Q: The target is the REP element-mobilizing transposase RayT from Algoriphagus: MPQSLAKVYLHIVFSTKNRISIIQDEVRPLAQAYFVQVGANLGSFTEEIFMMPDHIHWLCTLPRTITIADLVKNVKISSSIKYKELIHRDFEWQKGYGAFSVSQSKLETVKSISKTSWRIIKN

The starting nanobody, numbered sequentially along its chain, is: EVQLVESGGGLVQPGGSLRLSCVGSGRTFSILAMGWYRQAPGQEPEFLARITFSGKTNYADSVKGRFTISRDLAKSTVYLQMDYLKPEDTAVYYCNAIEADRDEDAWGQGTQVTVSS

Predicted structure:
């Protein structure tokens, strides 16, 4: 197979079922670490992650070998099983998600990589 | 799309402090980062501070140590605490948001800060 040169960054967002605020500050680091590992096992590299009490922001790469839908489905399944143990026995993710492409320049800004002056356009 | 509304500008004496607020509304899930810029008359806009969705912060060297960006996760709000203000800090201050799915940043209307005796 020829070399694959795909670099697709995604900002993925999805909520706890019914947007219940059940992800507590104390468990966030452990929950985030587990989520990152699940993504890595699927070939998705995490650039940034933050779990709010009722939803998650995940900035990651899309593996060349699976779809966005498959990536999200698999991370939801694996993390839901773990989070029933780690967070709350009734833990579930809401169906649905948002996924947005992120340019390299925005990625650098989000990771706090200092760059160039900006111009404000007023019209 | 996201709408941003700034508040907290005004007149303050040199050495004083001021706290700006910026409230985001609308489709706030797509926000990757929020930040502050300023522009004085006849000058190019100047980046001041940014906070990402993961809480990482970045500051311009010119304001490091005097300005602090923070956020209220529950309210989609960012703040700029400005201490030891100087006449050179006089400018219109703009809130900014970077959205994942839009090329153009979102901008607030600006709030005037004037540092004068």
């Amino acid at each position: 197979m020829p070399q694959s040169l795909a670099k697709v960054y995604l900002h993925i967002v999805f909520s706890t079922k019914n947007r219940i605020s059940i992800i507590q500050d104390e468990v966030r680091p452990l929950a985030q670490a587990y989520f990152v590992q699940v993504g890595a096992n699927l070939g998705s590299f995490t650039e940034e992650i933050f779990m709010m009490p009722d939803h998650i922001h995940w900035l990651c790469t899309l593996p060349r070998t699976i779809t966005i839908a498959d990536l999200v489905k698999n991370v939801k399944i694996s993390s839901s099983i773990k989070y029933k143990e780690l967070i709350h026995r009734d833990f579930e993710w809401q169906k649905g998600y948002g996924a947005f492409s992120v340019s390299q320049s925005k990625l650098e800004t989000v990771k706090s990589i200092s760059k160039t002056s900006w111009r404000i356009i007023k019209n | 799309e996201v709408q941003l509304v700034e508040s907290g500008g005004g007149l303050v004496q040199p050495g004083g402090s001021l706290r700006l607020s910026c409230v985001g509304s609308g489709r706030t899930f797509s926000i990757l980062a929020m930040g502050w810029y300023r522009q004085a008359p006849g000058q190019e806009p100047e980046f001041l501070a940014r906070i990402t969705f993961s809480g990482k912060t970045n500051y311009a060297d010119s304001v490091k140590g005097r300005f602090t960006i923070s956020r209220d996760l529950a309210k989609s709000t960012v703040y700029l605490q400005m201490d030891y203000l100087k006449p050179e800090d006089t400018a219109v201050y703009y809130c900014n948001a970077i959205e994942a799915d839009r090329d153009e940043d979102a901008w607030g209307q600006g709030t005037q800060v004037t540092v004068s005796s």

A: Every structure here is computed, so each effect on binding is a prediction rather than a measurement.

Q: What does Phe29Ser/Lys56His/Ala100Glu do to the nanobody?

A: Predicted affinity is much lower, and no reliable pose emerges. The changes remove a ring resting on target Val13, a lysine salt-bridged to target Glu48, and a small side chain against target His11 and Phe100. Any could be responsible.

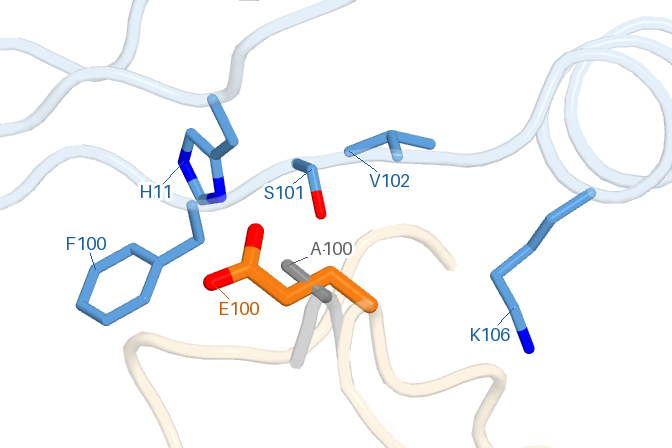
Ala100Glu near target His11 and Phe100, with the old side chain gray, the new one orange and target residues blue. Here and below, any dashes link polar atoms that lie close in one sampled model; a bond that most other predictions lack is treated as absent in the text.

Q: And Thr52Phe/Arg102Trp/Asp105Val?

A: This candidate has far lower predicted affinity and no dependable placement. In the parent sequence, Thr52 touches target Val110, Arg102 makes a backbone hydrogen bond to target Lys106, and Asp105 has no steady partner. The new rings may fit poorly.

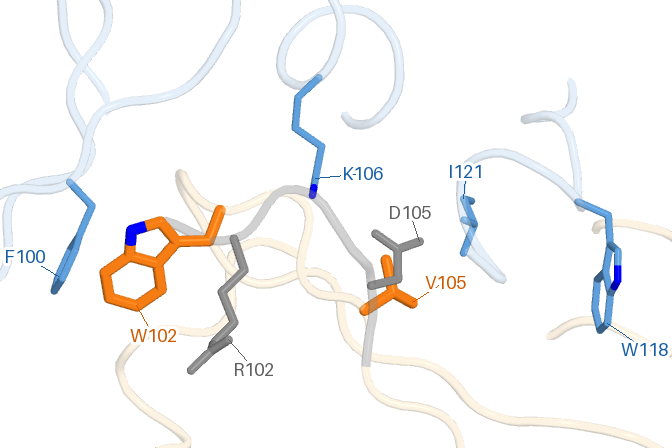
Arg102Trp and Asp105Val with target Phe100, Lys106 and Trp118.

Q: What about Ser30Gly/Asp103Leu/Asp105Tyr?

A: Predicted affinity is sharply lower, with the pose unresolved. Binder Ser30 and Asp103 only graze target His11 and Lys106, respectively, so the old contacts don't explain the drop.

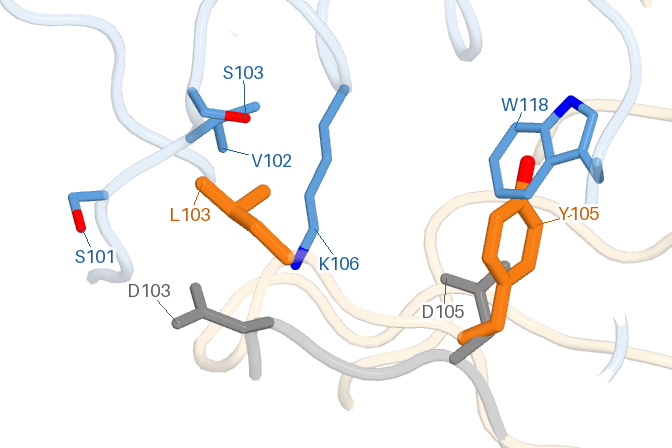
Asp103Leu and Asp105Tyr overlaid on the parent pose, near target Lys106 and Trp118.

Q: How does Phe29Ile/Ser30Tyr/Gly55Leu fare?

A: Predicted affinity is higher, and this becomes the parent sequence. Ile29 keeps target Val13, adding contact with target His55 and a backbone hydrogen bond to His57. Tyr30 lies against target Val13, Gly98 and Phe100, while Leu55 reaches target Phe50 where glycine had no steady contact. Covering more nonpolar surface probably helps, though no single change can be credited.

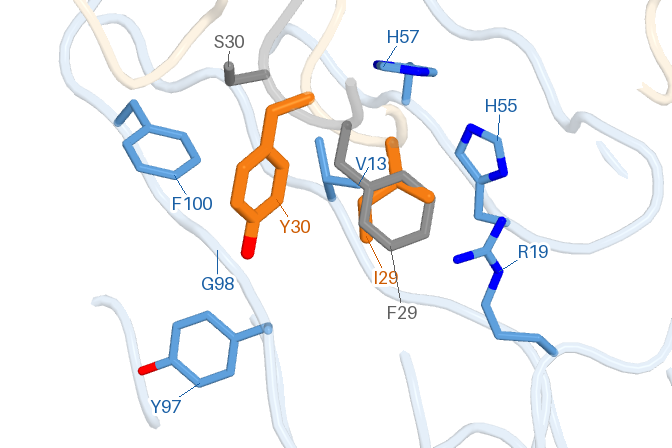
Phe29Ile and Ser30Tyr with target Val13, His55, His57 and Phe100.

Q: What happens with Ile29Val/Ile31Val/Ala100Lys?

A: It gives much lower predicted affinity and no trustworthy pose. Valine shortens Ile29, which touches target Val13, and Ile31, which skims target His57. Lysine may also be awkward where alanine meets target Phe100.

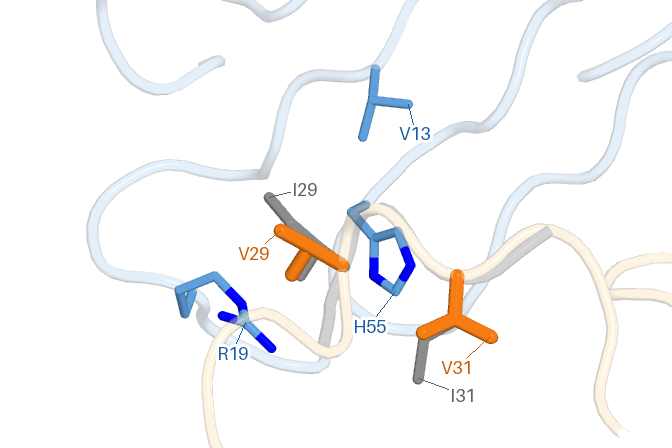
Ile29Val and Ile31Val overlaid on the parent pose, near target Val13 and His55.

Q: And Ile29Val/Tyr30Asn/Ser54Arg?

A: Again predicted affinity is far lower, and the placement is uncertain. Besides trimming Ile29, this removes the ring against target Phe100 and the serine that hydrogen-bonds to target Glu48. Their effects can't be separated.

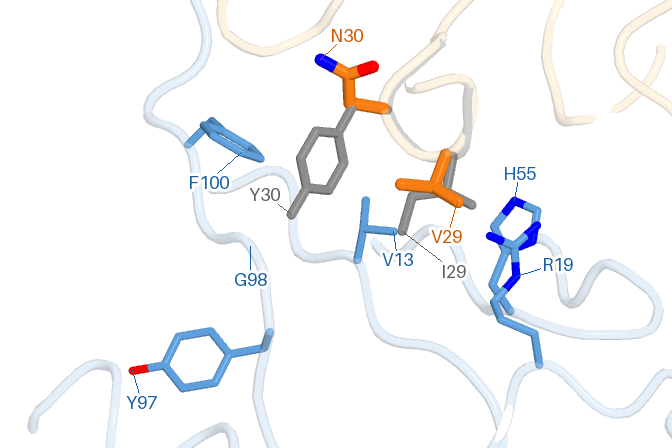
Ile29Val and Tyr30Asn overlaid on the parent pose, near target Val13, Gly98 and Phe100.

Q: What comes of Tyr30Ile/Thr52Arg?

A: Higher predicted affinity makes this the new parent sequence. Arg52 keeps threonine's contact with target Val110, adds target Lys111 and forms a salt bridge with target Glu48. Ile30 retains only target Phe100. The pose shifts, and Ile29's backbone hydrogen bond moves from target His57 to His11. The new charge pair plausibly helps, but isn't tested alone.

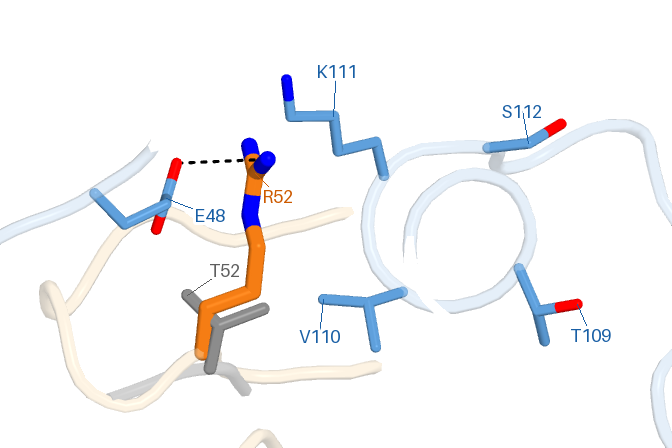
Thr52Arg with target Glu48, Val110 and Lys111.

Q: What about Ile30Val/Asp103Ser?

A: Predicted affinity is essentially unchanged, so the parent sequence stays. Val30 still meets target Phe100, and Ser103, like aspartate, only brushes target Lys106. Contacts elsewhere with target Trp118 and Ile113 are lost without evident cost.

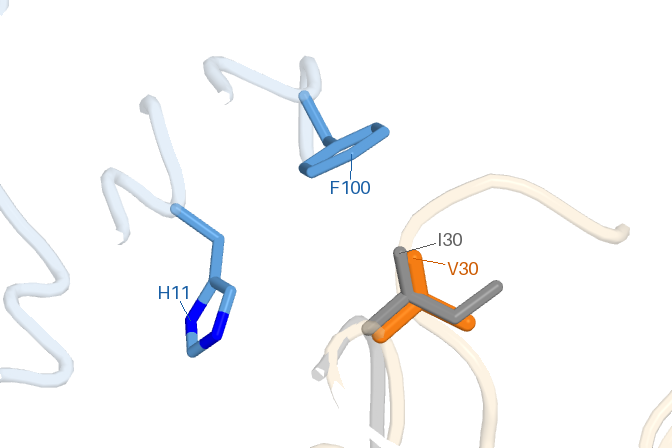
Ile30Val with target His11 and Phe100.

Q: How about Leu32Phe/Leu55Met?

A: Predicted affinity is much lower. Phe32 trades target His11 for Leu59, while Met55 stays on target Phe50. Binder Ile29 loses its hydrogen bond to target His11, and binder Phe53 leaves target Phe50, suggesting that the larger ring displaces its neighbors.

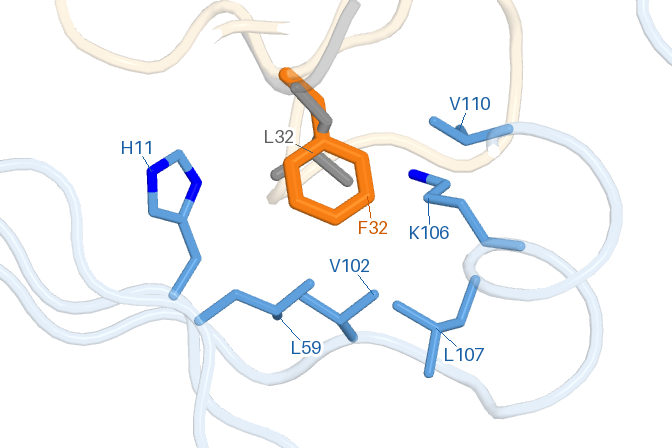
Leu32Phe with target His11, Leu59, Val102 and Val110.

Q: And Leu32Gly/Asn58Ser/Asp103Ala?

A: The result is far lower predicted affinity, without a settled pose. Glycine removes the side chain lying among target His11, Val102, Lys106 and Val110, probably leaving a gap. Asn58's contact with target Ile113 may also suffer.

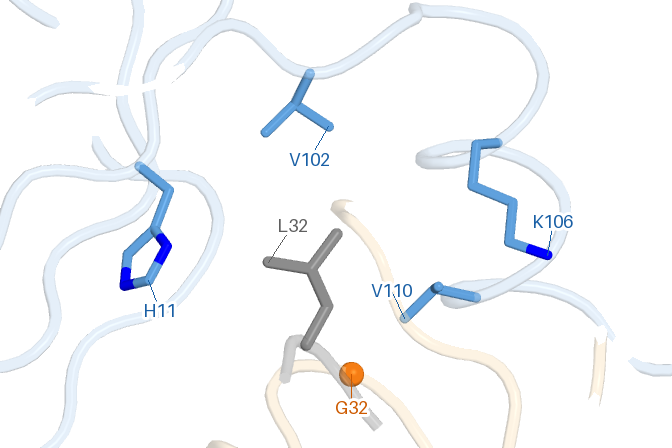
Leu32Gly with target His11, Val102, Lys106 and Val110.

Q: What does Ile29Leu/Arg52Phe/Glu99Leu do?

A: It lowers predicted affinity greatly, and the pose shifts. Leu29 leaves target His11, Val13 and Phe100 for Arg19 and His55. Phe52 still touches target Val110 but cannot form a salt bridge with target Glu48. Leu99 preserves the backbone hydrogen bond to target Lys106, so the other changes look more responsible.

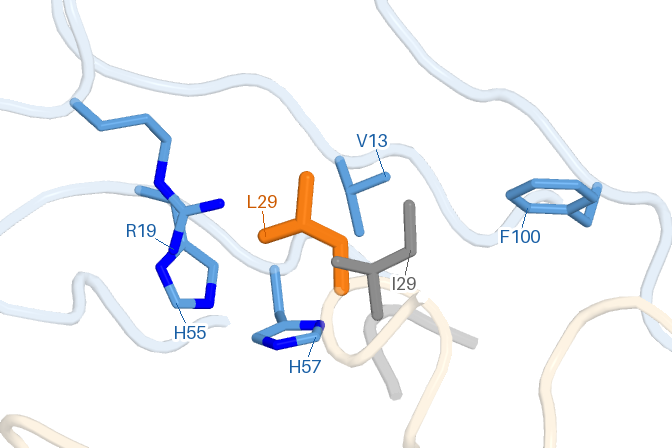
Ile29Leu with target Val13, Arg19, His55 and Phe100.

Q: What about Ala33Trp/Phe53Tyr/Ser54Arg?

A: Predicted affinity is far lower, with no credible pose. Binder Phe53 nestles among target His11, Glu48, Ile49, Phe50, His57 and Leu59, where an added hydroxyl may not fit. Bulk replacing Ala33 near target Val110, or losing Ser54's bond to target Glu48, could equally matter.

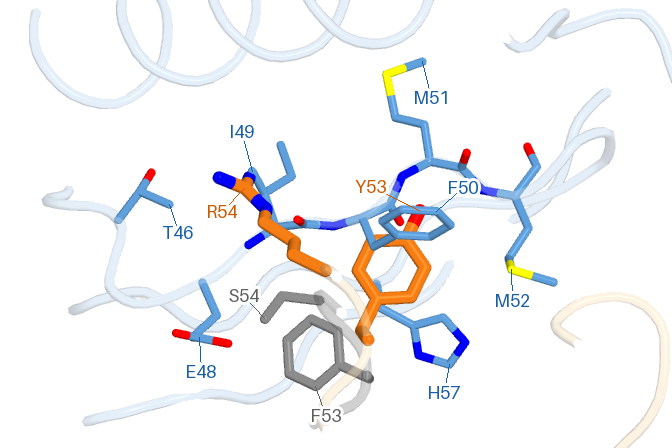
Phe53Tyr and Ser54Arg overlaid on the parent pose, near target Glu48, Phe50 and His57.

Q: How does Asn58Asp/Ile98Leu/Asp105Glu fare?

A: Its predicted affinity is higher, and it becomes the parent sequence. Asp58 moves from target Ile113 to Ser112. Leu98 keeps target Lys106 and Val110 and adds Thr109, which binder Glu105 also grazes. Binder Arg50 now rests on target Thr109 and hydrogen-bonds to target Ser112's side chain instead of its backbone. Together, these modest changes may refine the local fit.

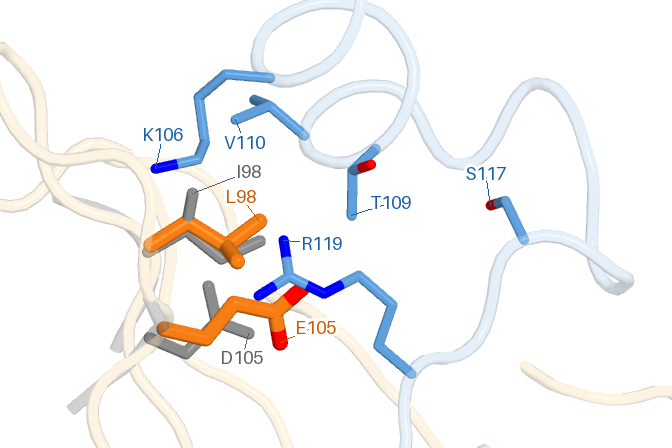
Ile98Leu and Asp105Glu with target Lys106, Thr109 and Val110.

Q: And Ala33Trp/Arg52Gln/Asp58His?

A: Predicted affinity is much lower, in a shifted pose. Neutral Gln52 hydrogen-bonds to target Thr109's backbone but gives up the salt bridge to target Glu48, a likely cost. Trp33 only skims target Val110, where alanine sat closely, and His58 switches from target Ser112 to Ile113.

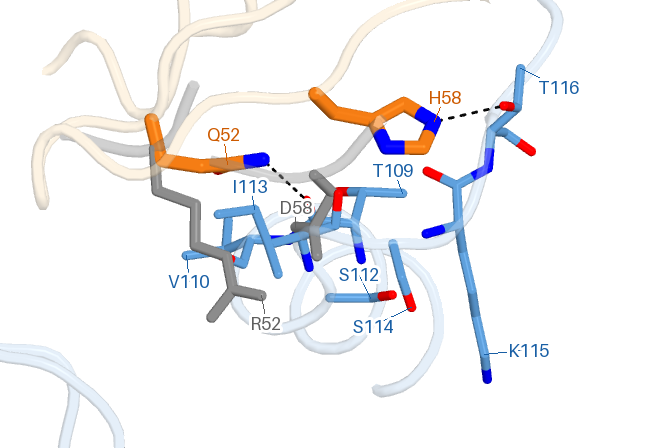
Arg52Gln and Asp58His with target Thr109, Val110, Ser112 and Ile113.

Q: What happens with Arg52Lys/Glu99Ser/Glu105Leu?

A: This candidate has far lower predicted affinity and can't be placed reliably. Lysine keeps the charge but may not reproduce arginine's simultaneous bonds to target Glu48 and the Lys111 backbone. Replacing Glu99 and Glu105, near target Lys106 and Thr109, clouds that reading.

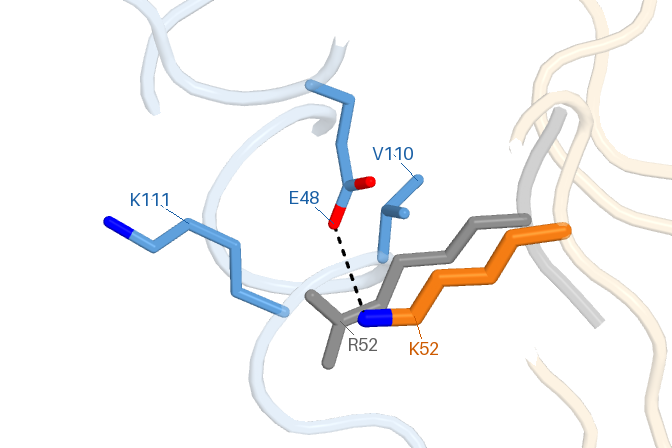
Arg52Lys with target Glu48, Val110 and Lys111.

Q: How about Arg27Ile/Leu32Trp?

A: Predicted affinity is sharply lower, and the pose is undetermined. Arg27 hardly reaches target Phe100, so the likelier cause is tryptophan crowding leucine's place among target His11, Val102 and Val110.

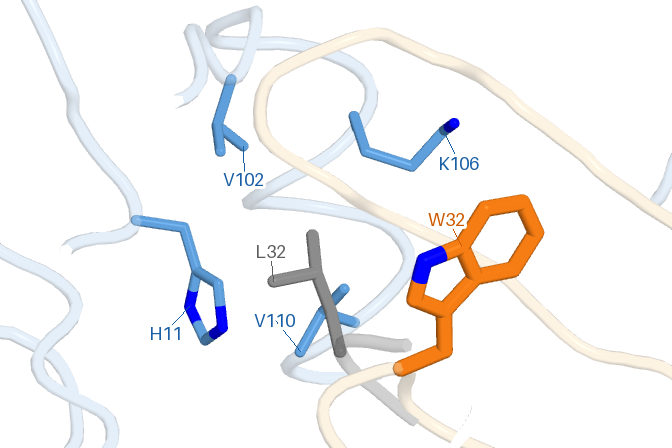
Leu32Trp overlaid on the parent pose, near target His11, Val102 and Val110.

Q: And Ser54Tyr/Ala100Thr/Asp101Pro?

A: It yields much lower predicted affinity and no convincing pose. In the parent sequence, Ser54 hydrogen-bonds to target Glu48, Ala100 touches target His11, and Asp101 pairs backbone to backbone with target Ser101. Proline, rigid and lacking an amide hydrogen, could disrupt that pairing.

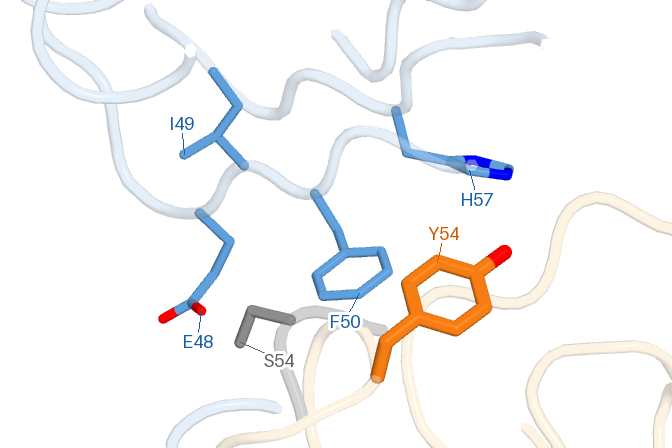
Ser54Tyr overlaid on the parent pose, near target Glu48 and Phe50.

Q: What does Ala100Tyr/Asp103Glu do?

A: Predicted affinity ends up far lower. Tyr100 lies on target Phe100 instead of His11, while Glu103 remains marginal at target Lys106. Binder Ile29 and Leu32 both lose their hold on target His11, so the ring may unsettle the neighboring loop.

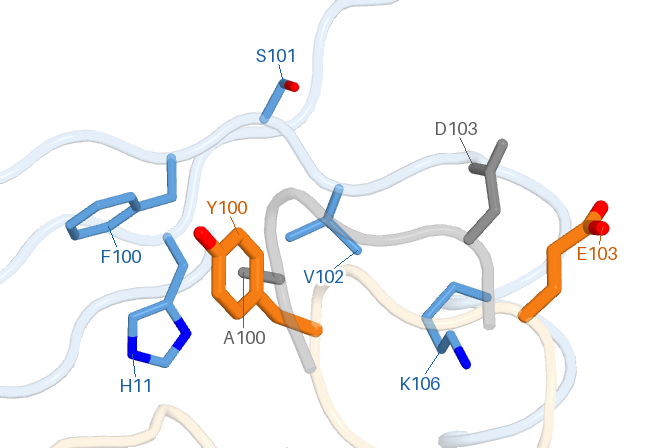
Ala100Tyr and Asp103Glu with target His11, Phe100 and Lys106.

Q: What about Arg52Lys/Leu98Arg/Ala100Ser?

A: Predicted affinity is much lower, with no reliable placement. Arginine brings positive charge where Leu98 lies against target Lys106, Thr109 and Val110, possibly repelling that lysine. The other changes may disturb contacts with target Glu48 and His11.

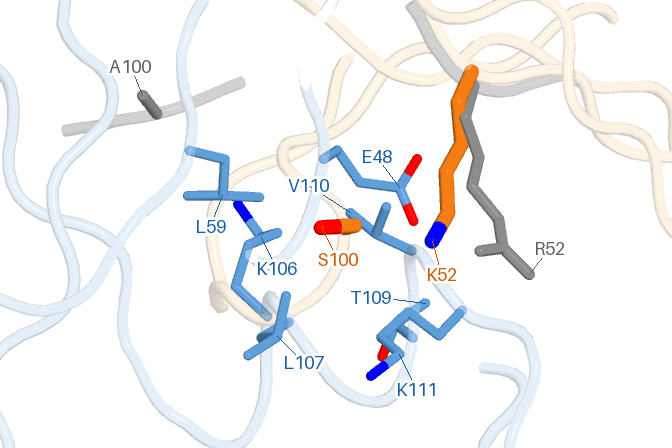
Arg52Lys and Ala100Ser overlaid on the parent pose, with target Glu48, Lys106 and Val110.

Q: Which design comes out best?

A: The one carrying Phe29Ile/Ser30Ile/Thr52Arg/Gly55Leu/Asn58Asp/Ile98Leu/Asp105Glu, whose predicted affinity is far higher than the start's and whose interface is confidently modeled: EVQLVESGGGLVQPGGSLRLSCVGSGRTIIILAMGWYRQAPGQEPEFLARIRFSLKTDYADSVKGRFTISRDLAKSTVYLQMDYLKPEDTAVYYCNALEADRDEEAWGQGTQVTVSS

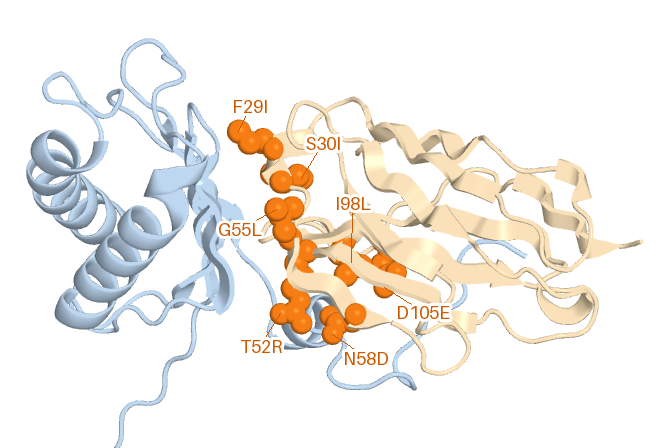
The final complex, with the target pale blue, the binder pale orange and side chains that differ from the start as orange spheres.

Q: What does this target want from a binder?

A: The predictions favor polar partners around target Glu48: binder Arg52 and Lys56 for salt bridges, and Ser54 for a hydrogen bond. Beside them, binder Phe53, Leu55 and Leu73 cover the patch around target Phe50.

They also favor medium aliphatic side chains: Ile29 on target Val13, isoleucine or valine at position 30 on target Phe100, and Leu32 and Leu98 around target Val110. Binder residues 99, 101 and 102 add backbone hydrogen bonds to target Ser101 and Lys106, while binder Arg50 and Asp58 meet target Ser112.

Candidates fare worse when they put a ring or glycine at binder position 32, enlarge Ala33, Ser54 or Ala100, or replace Ile29 or Arg52, even with similar residues. Because changes always come in groups, these are patterns to avoid rather than isolated effects.